Designing a Binder Against a HicB-like Antitoxin Domain

The most distinctive feature of this site is a phenylalanine on a strand of the target, with an aspartate just before it and a histidine on a nearby helix. A binder here must cover a greasy ring while satisfying the charged and polar groups around it. The target is a HicB-like antitoxin domain from the Microgenomates group, and the binder is a 77-residue minibinder. Every structure here is a computed model, and every reported effect rests on an interface score from a structure prediction model, not on a measurement.

Target sequence: MKTSILRYNVIIRKENRTFIAYVPSLGISDFGKTLEEAKRHVREAITCHIEGLIKTATEVPPPDAEEYYISYAEIPVPAGIKFAF

Starting binder sequence: GEEEREKIRELIEEYAERAEKSEDPEKVVKEFVEEAKKIAPGKVDEKKARRVAKNAKELSASSLKMLLGSLIRGIIP

The phenylalanine is target F31, its neighbors are D30 and H41, and a second polar patch is formed by R13 and E15. In the starting model, binder helix 3 supplied R51, which paired with D30 and lay against F31 and H41. Binder helix 4 supplied S63, which hydrogen-bonded to R13 and E15, and L67, which packed on F31. This design was the first baseline.

The first variant carried K48->Y + R51->Q + P77->N, two edits on helix 3 and one at the C-terminus. It was inferior to the baseline by the score, and the baseline stayed. K48 had bonded to the backbone of S29, and P77 had only grazed G27. The model gave no reliable placement for the new side chains. Glutamine has no charge to offer D30, which may have contributed, but the three edits cannot be separated.

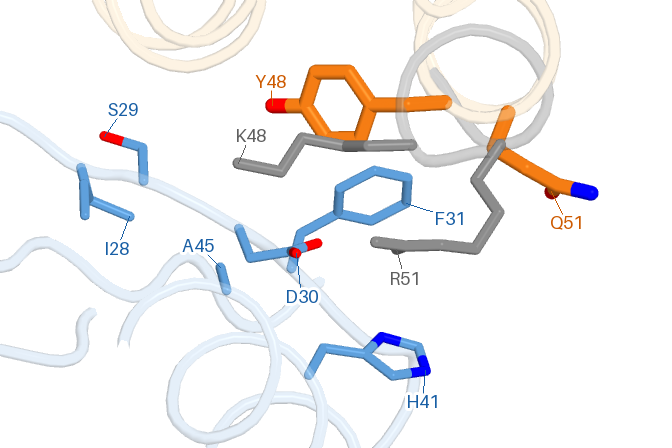
Close-up of K48->Y and R51->Q, with the old side chains in gray, the new ones in orange and target residues I28, S29, D30, F31, H41 and A45 in blue. In every panel, a dashed line is a polar contact in that particular model; the text goes by what most predictions agree on, which may be fewer bonds.

Next came R51->L + L59->A, on helix 3 and the loop after it. This was a far poorer predicted binder, and neither edit was kept. R51 had held D30 and H41, while L59 had lightly touched E15, T18 and I20. No trustworthy pose emerged. Leucine is greasy enough for F31 but cannot pair with D30, a likely part of the loss.

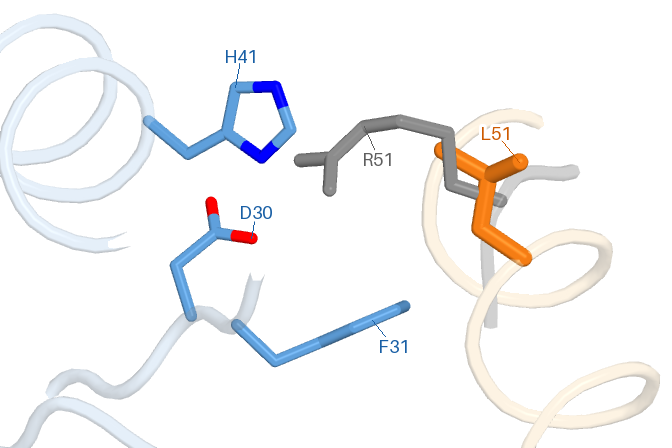
Close-up of R51->L near target residues D30, F31 and H41.

The variant S60->Q + S63->T changed two serines that faced E15, one in a loop and one at helix 4. Predicted affinity was essentially unchanged, so the baseline stayed. T63 kept the hydrogen bonds to R13 and E15, probably because threonine retains the hydroxyl. Q60 kept its backbone bond to E15, but its side chain now packed there instead of hydrogen-bonding. Elsewhere, the backbone of G74 gained a bond to H49 and I76 lost its packing on G27.

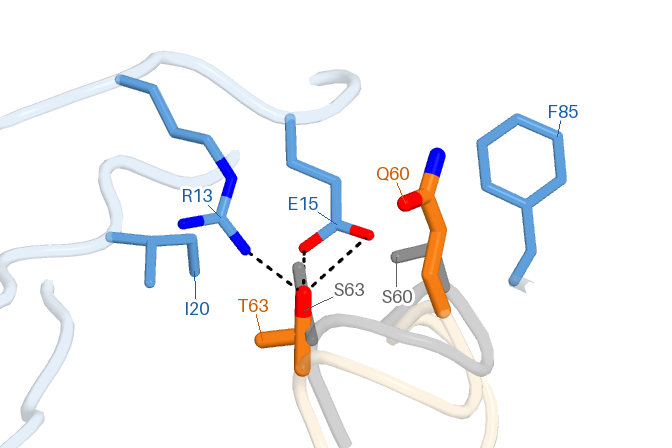
Close-up of S63->T and S60->Q near target residues R13, E15, I20 and F85.

M66->E was a single edit on helix 4. It was superior by the score and became the new baseline. M66 had packed on Y22 and S29. E66 gave up Y22, formed a salt bridge with R13 and hydrogen-bonded to S29. The likely reason is charge: an acid suits a spot beside an arginine better than a neutral, greasy chain does.

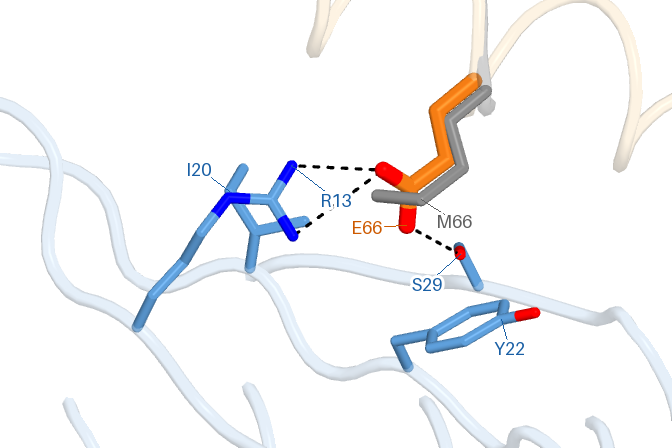
Close-up of M66->E near target residues R13, I20, Y22 and S29.

S63->Q + E66->Y then altered both helix 4 residues that met R13. Predicted affinity decreased greatly, and the edits were dropped. The model could not place either side chain with confidence. Tyrosine lacks the negative charge that had answered R13, a plausible cause, though the longer Q63 may share the blame.

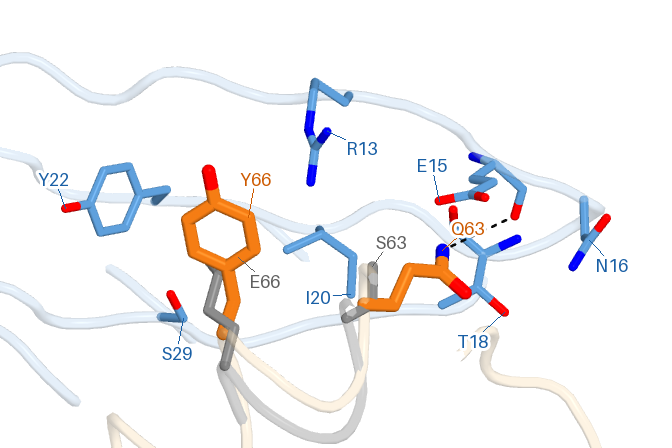
Close-up of S63->Q and E66->Y near target residues R13, E15, N16, T18, I20, Y22 and S29.

R51->Q + I76->Q paired a helix 3 edit with one in the C-terminal loop. The variant was a poorer predicted binder, and the baseline held. Q51 still packed on F31 but lost D30 and H41, as might be expected without the positive charge. I76 had made no steady contact, and Q76 only brushed L26 and H49. A new backbone bond from S60 to E15 did not make up the difference.

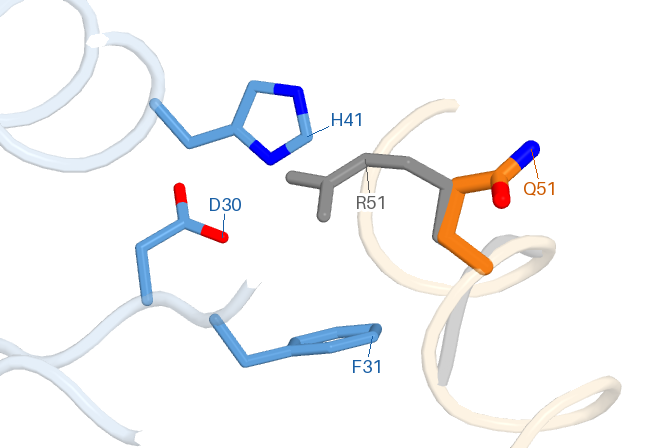
Close-up of R51->Q near target residues D30, F31 and H41.

D45->M + K48->Y edited the loop before helix 3 and the helix itself. This variant was superior by the score, and both edits were carried forward. D45 had touched nothing steadily; M45 packed on C48, a reasonable match of greasy surfaces. Y48 kept its packing on D30 but lost the bond to the backbone of S29. R51 gained a bond to the backbone of F31, R73 a salt bridge with D30, and S60 a backbone bond to E15. The gain belongs to the pair.

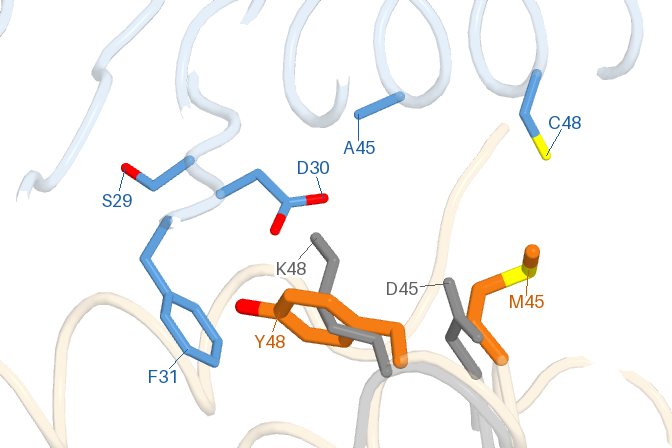
Close-up of K48->Y and D45->M near target residues S29, D30, F31, A45 and C48.

E58->Y was tried alone at the end of helix 3. The score barely moved, and the baseline was retained. E58 had formed a salt bridge with K33; Y58 packed on R17 instead. One contact seems to have offset the other.

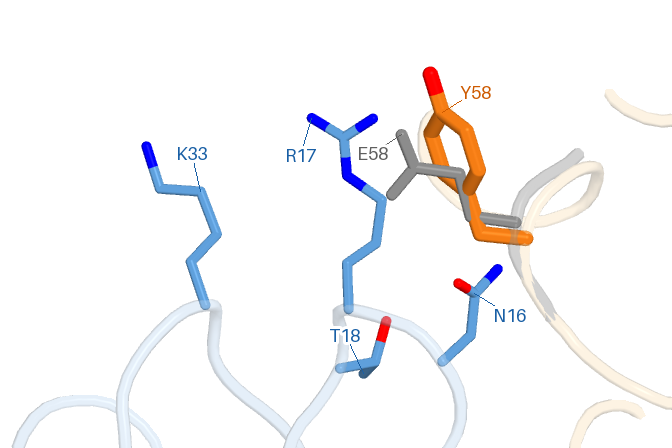
Close-up of E58->Y near target residues N16, R17, T18 and K33.

S63->K + E66->V + G74->S changed two helix 4 positions and the loop beyond. By the score it was far inferior, and the baseline stood. None of the new residues had a dependable pose. K63 would put a positive charge near R13, and V66 removes the acid that had paired with it, so poor charge matching is a fair suspicion. G74, whose backbone had bonded to H49, changed too.

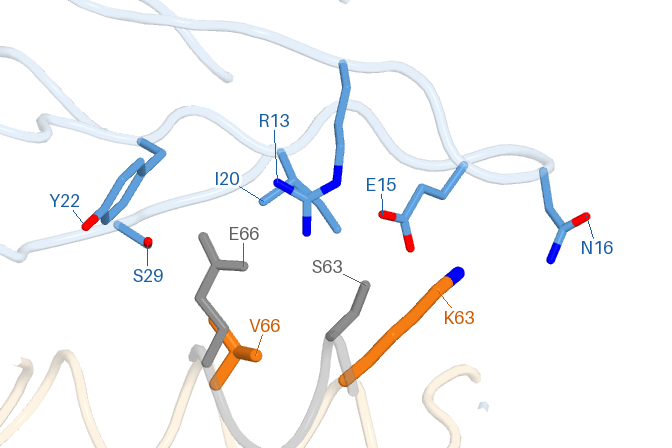
Close-up of S63->K and E66->V near target residues R13, E15, N16, I20, Y22 and S29.

R51->Y tested an aromatic residue by itself at the center of helix 3. It proved a far poorer predicted binder and was not kept. R51 had been joined to D30, F31 and H41, and the model offered no firm pose for Y51. Tyrosine can suit F31, but it cannot replace the charge facing D30.

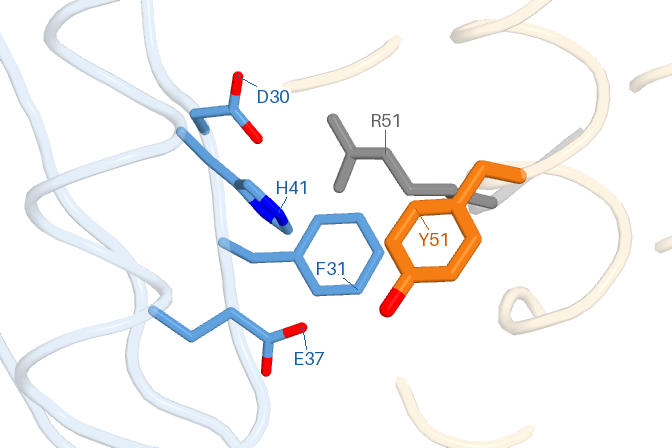
Close-up of R51->Y near target residues D30, F31, E37 and H41.

R51->E + R73->L + I75->Y touched helix 3 and the C-terminal loop. Predicted affinity fell sharply, and the baseline remained. E51 only grazed F31, and its negative charge would be expected to repel D30. L73 packed on C48 and G52 but lost the salt bridge with D30, while Y75 lightly met I28 and H49. E66 gained packing on Y22, and the backbone bond from G74 to H49 vanished.

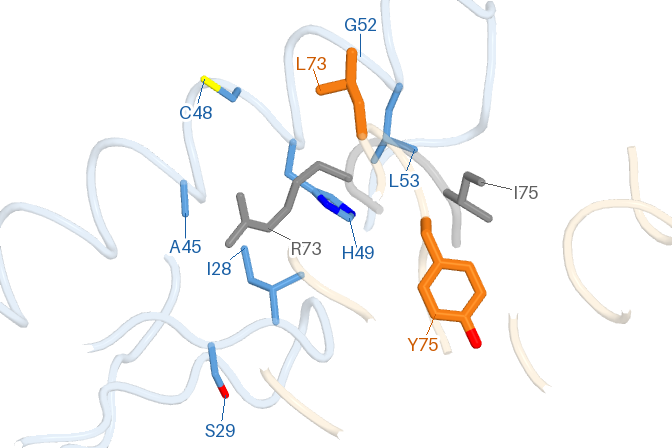
Close-up of R73->L and I75->Y near target residues I28, S29, A45, C48, H49, G52 and L53.

V52->F + L59->F + S70->V placed greasier residues on helix 3, the next loop and helix 4. The result was far inferior by the score, so none was adopted. F52 packed on F31, F59 on T18, I20 and F31, and V70 on I28 and S29. Yet V70 lost the bond to the backbone of S29, since valine has no polar group, and contacts from M45 to C48, E58 to K33 and R73 to D30 disappeared. Added packing did not ensure a better prediction.

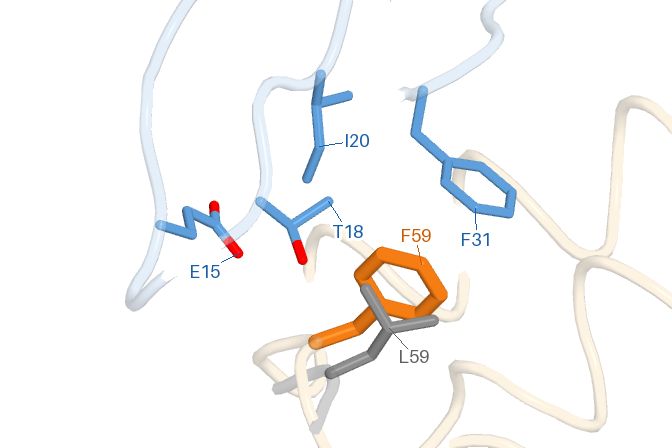
Close-up of L59->F near target residues E15, T18, I20 and F31.

E66->D + I76->Q shortened the helix 4 acid and made a loop residue polar. This was a much poorer predicted binder, and the baseline stayed. D66 kept the salt bridge with R13 but lost S29, perhaps because it is shorter. Q76 exchanged packing on L53, T58 and P61 for packing on L26. R73 also lost D30, A45 and C48, while S63 gained I20.

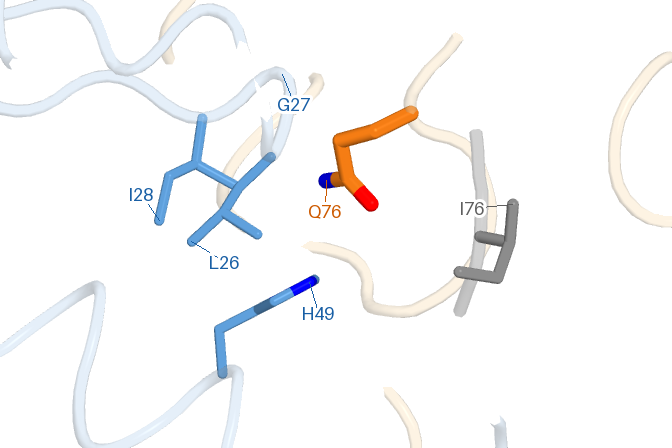
Close-up of I76->Q near target residues L26, G27, I28 and H49, with the old binder laid onto the new pose.

Y48->K returned the original lysine to helix 3, alone. Predicted affinity held about level, and the baseline kept Y48. K48 formed a salt bridge with D30 and bonded to the backbone of S29, as its charge and polarity allow. Against that, R51 lost the backbone of F31, S60 its backbone bond to E15, and R73 its salt bridge with D30.

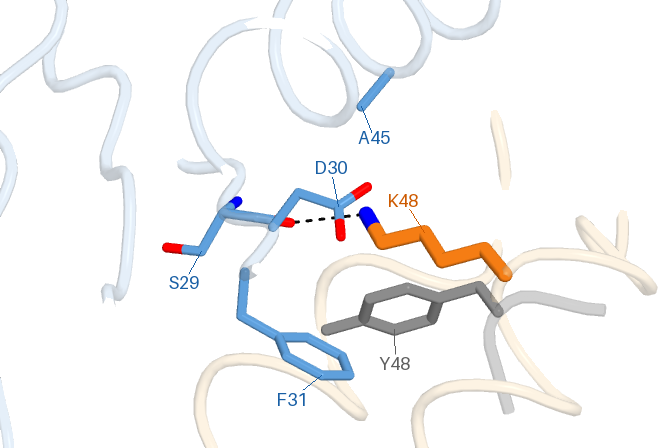
Close-up of Y48->K near target residues S29, D30, F31 and A45.

Y48->K + V52->T + R73->M combined that lysine with a second helix 3 edit and one in the C-terminal loop. The variant was a better predicted binder and became the baseline. K48 again bonded to the backbone of S29, T52 grazed F31 much as V52 had, and M73 packed on C48 after R73's salt bridge with D30 was gone. M45 also reached H49. Because the lysine alone had changed little, the gain probably needed one or both of the other edits.

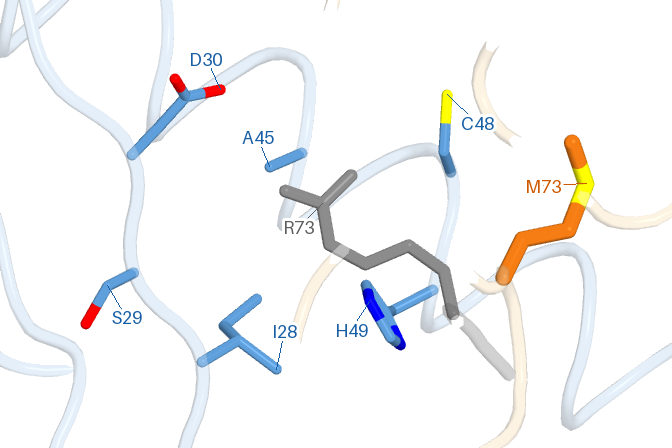
Close-up of R73->M near target residues I28, S29, D30, A45, C48 and H49.

G74->T + I75->E altered adjacent residues in the C-terminal loop. Predicted affinity decreased, and the baseline was unchanged. T74 lost the backbone bond to H49 and merely skimmed it; E75 left H49 for a faint touch on T58. Glycine's small size may matter here, but the edits were not separated.

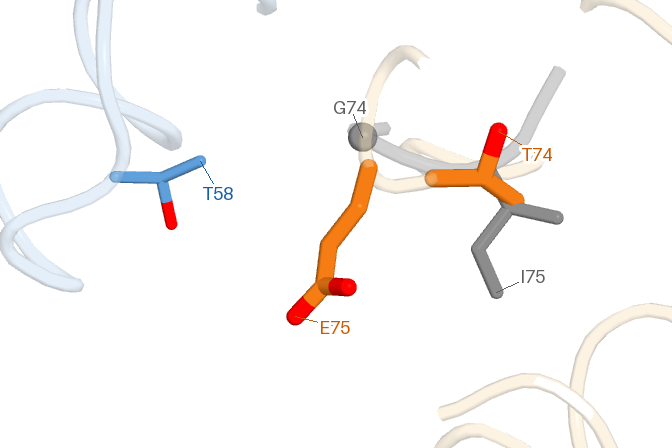
Close-up of G74->T and I75->E near target residue T58, with the old binder laid onto the new pose.

I12->A + R51->Y + E58->D spanned helix 1 and helix 3. This variant was superior by the score, and all three edits were carried forward. Y51 packed on F31 and H41 and hydrogen-bonded to E37. K48 now formed a salt bridge with D30, bonded to the backbone of H41 and packed on E44, though it left the backbone of S29. D58 lost K33, and residue 12 touched nothing before or after. When R51->Y had failed alone, residue 48 was a tyrosine; here a lysine could supply the charge for D30, which may explain the difference.

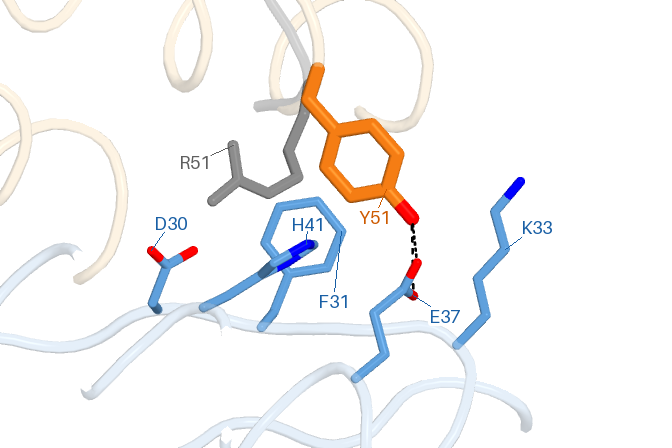
Close-up of R51->Y near target residues D30, F31, K33, E37 and H41.

M45->I + G74->R changed the loop before helix 3 and the one after helix 4. It was far inferior by the score, and the baseline stayed. I45 barely met C48 and lost H49. R74 bonded to the backbone of L26 and packed on H49, but the backbone bond from G74 was lost, as were contacts from S70 to H49, M73 to G52 and I76 to L26. A bulky side chain in place of glycine may have disturbed this loop.

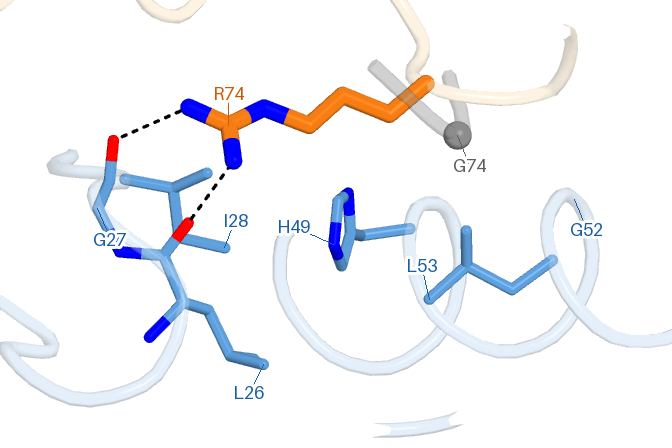
Close-up of G74->R near target residues L26, G27, I28, H49, G52 and L53.

L67->Y was a single edit on helix 4. It was a far poorer predicted binder, and the baseline kept leucine. Y67 still packed on S29, D30 and F31 and even added I20, but S63 lost I20 and S70 lost its packing on S29. Tyrosine's larger size may have crowded these neighbors, though the contacts do not fully account for so large a drop.

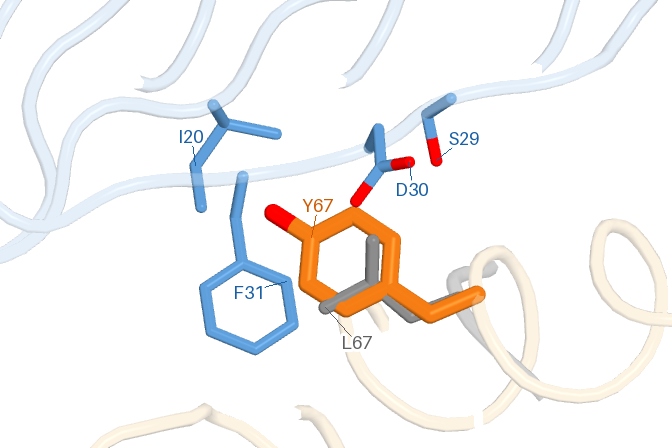
Close-up of L67->Y near target residues I20, S29, D30 and F31.

The best design overall was therefore the variant that brought in I12->A + R51->Y + E58->D. Relative to the start it carried I12->A + D45->M + R51->Y + V52->T + E58->D + M66->E + R73->M, and it was a far better predicted binder than the starting design.

Final binder sequence: GEEEREKIRELAEEYAERAEKSEDPEKVVKEFVEEAKKIAPGKVMEKKARYTAKNAKDLSASSLKELLGSLIMGIIP

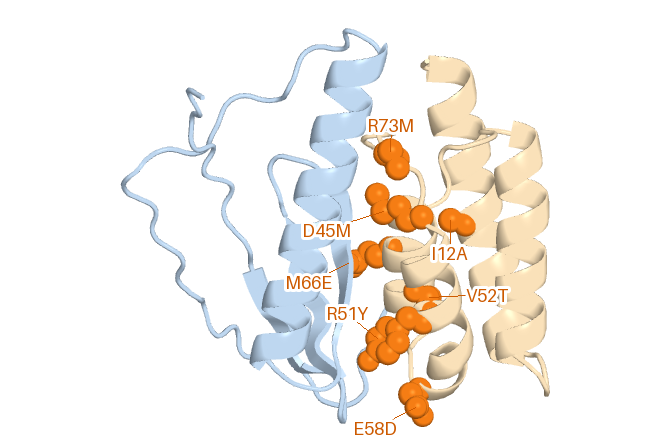
The whole final complex, with the target in pale blue, the binder in pale orange and the side chains that differ from the start as orange spheres.

The predictions favor a binder that covers F31 and also answers the charges around it. At position 51, arginine served while it paired with D30, and tyrosine served in a variant where K48 took over that pairing. Glutamine, leucine and glutamate appeared there only in losing variants, always with other edits. Position 48 accepted lysine or tyrosine at little cost when tested alone, but lysine looks the safer partner for a tyrosine at 51.

Facing R13, position 66 favors glutamate, whose advantage over methionine was shown by a single edit. Aspartate, tyrosine and valine all fell in combinations. Position 63 wants a small hydroxyl residue: serine worked and threonine was tolerated, whereas glutamine and lysine appeared in variants that fared far worse. Leucine at 67 was clearly preferred to tyrosine.

Near C48 and H49, methionine at 45 and 73 accompanied gains, and glycine at 74 is best left alone, since serine, threonine and arginine all came with losses. Leucine at 59, serine at 70 and isoleucine at 76 also look worth keeping, though their replacements were never tested alone. Position 58 is more forgiving. Above all, avoid leaving D30 or R13 without an opposite charge, and avoid adding bulk merely to gain packing.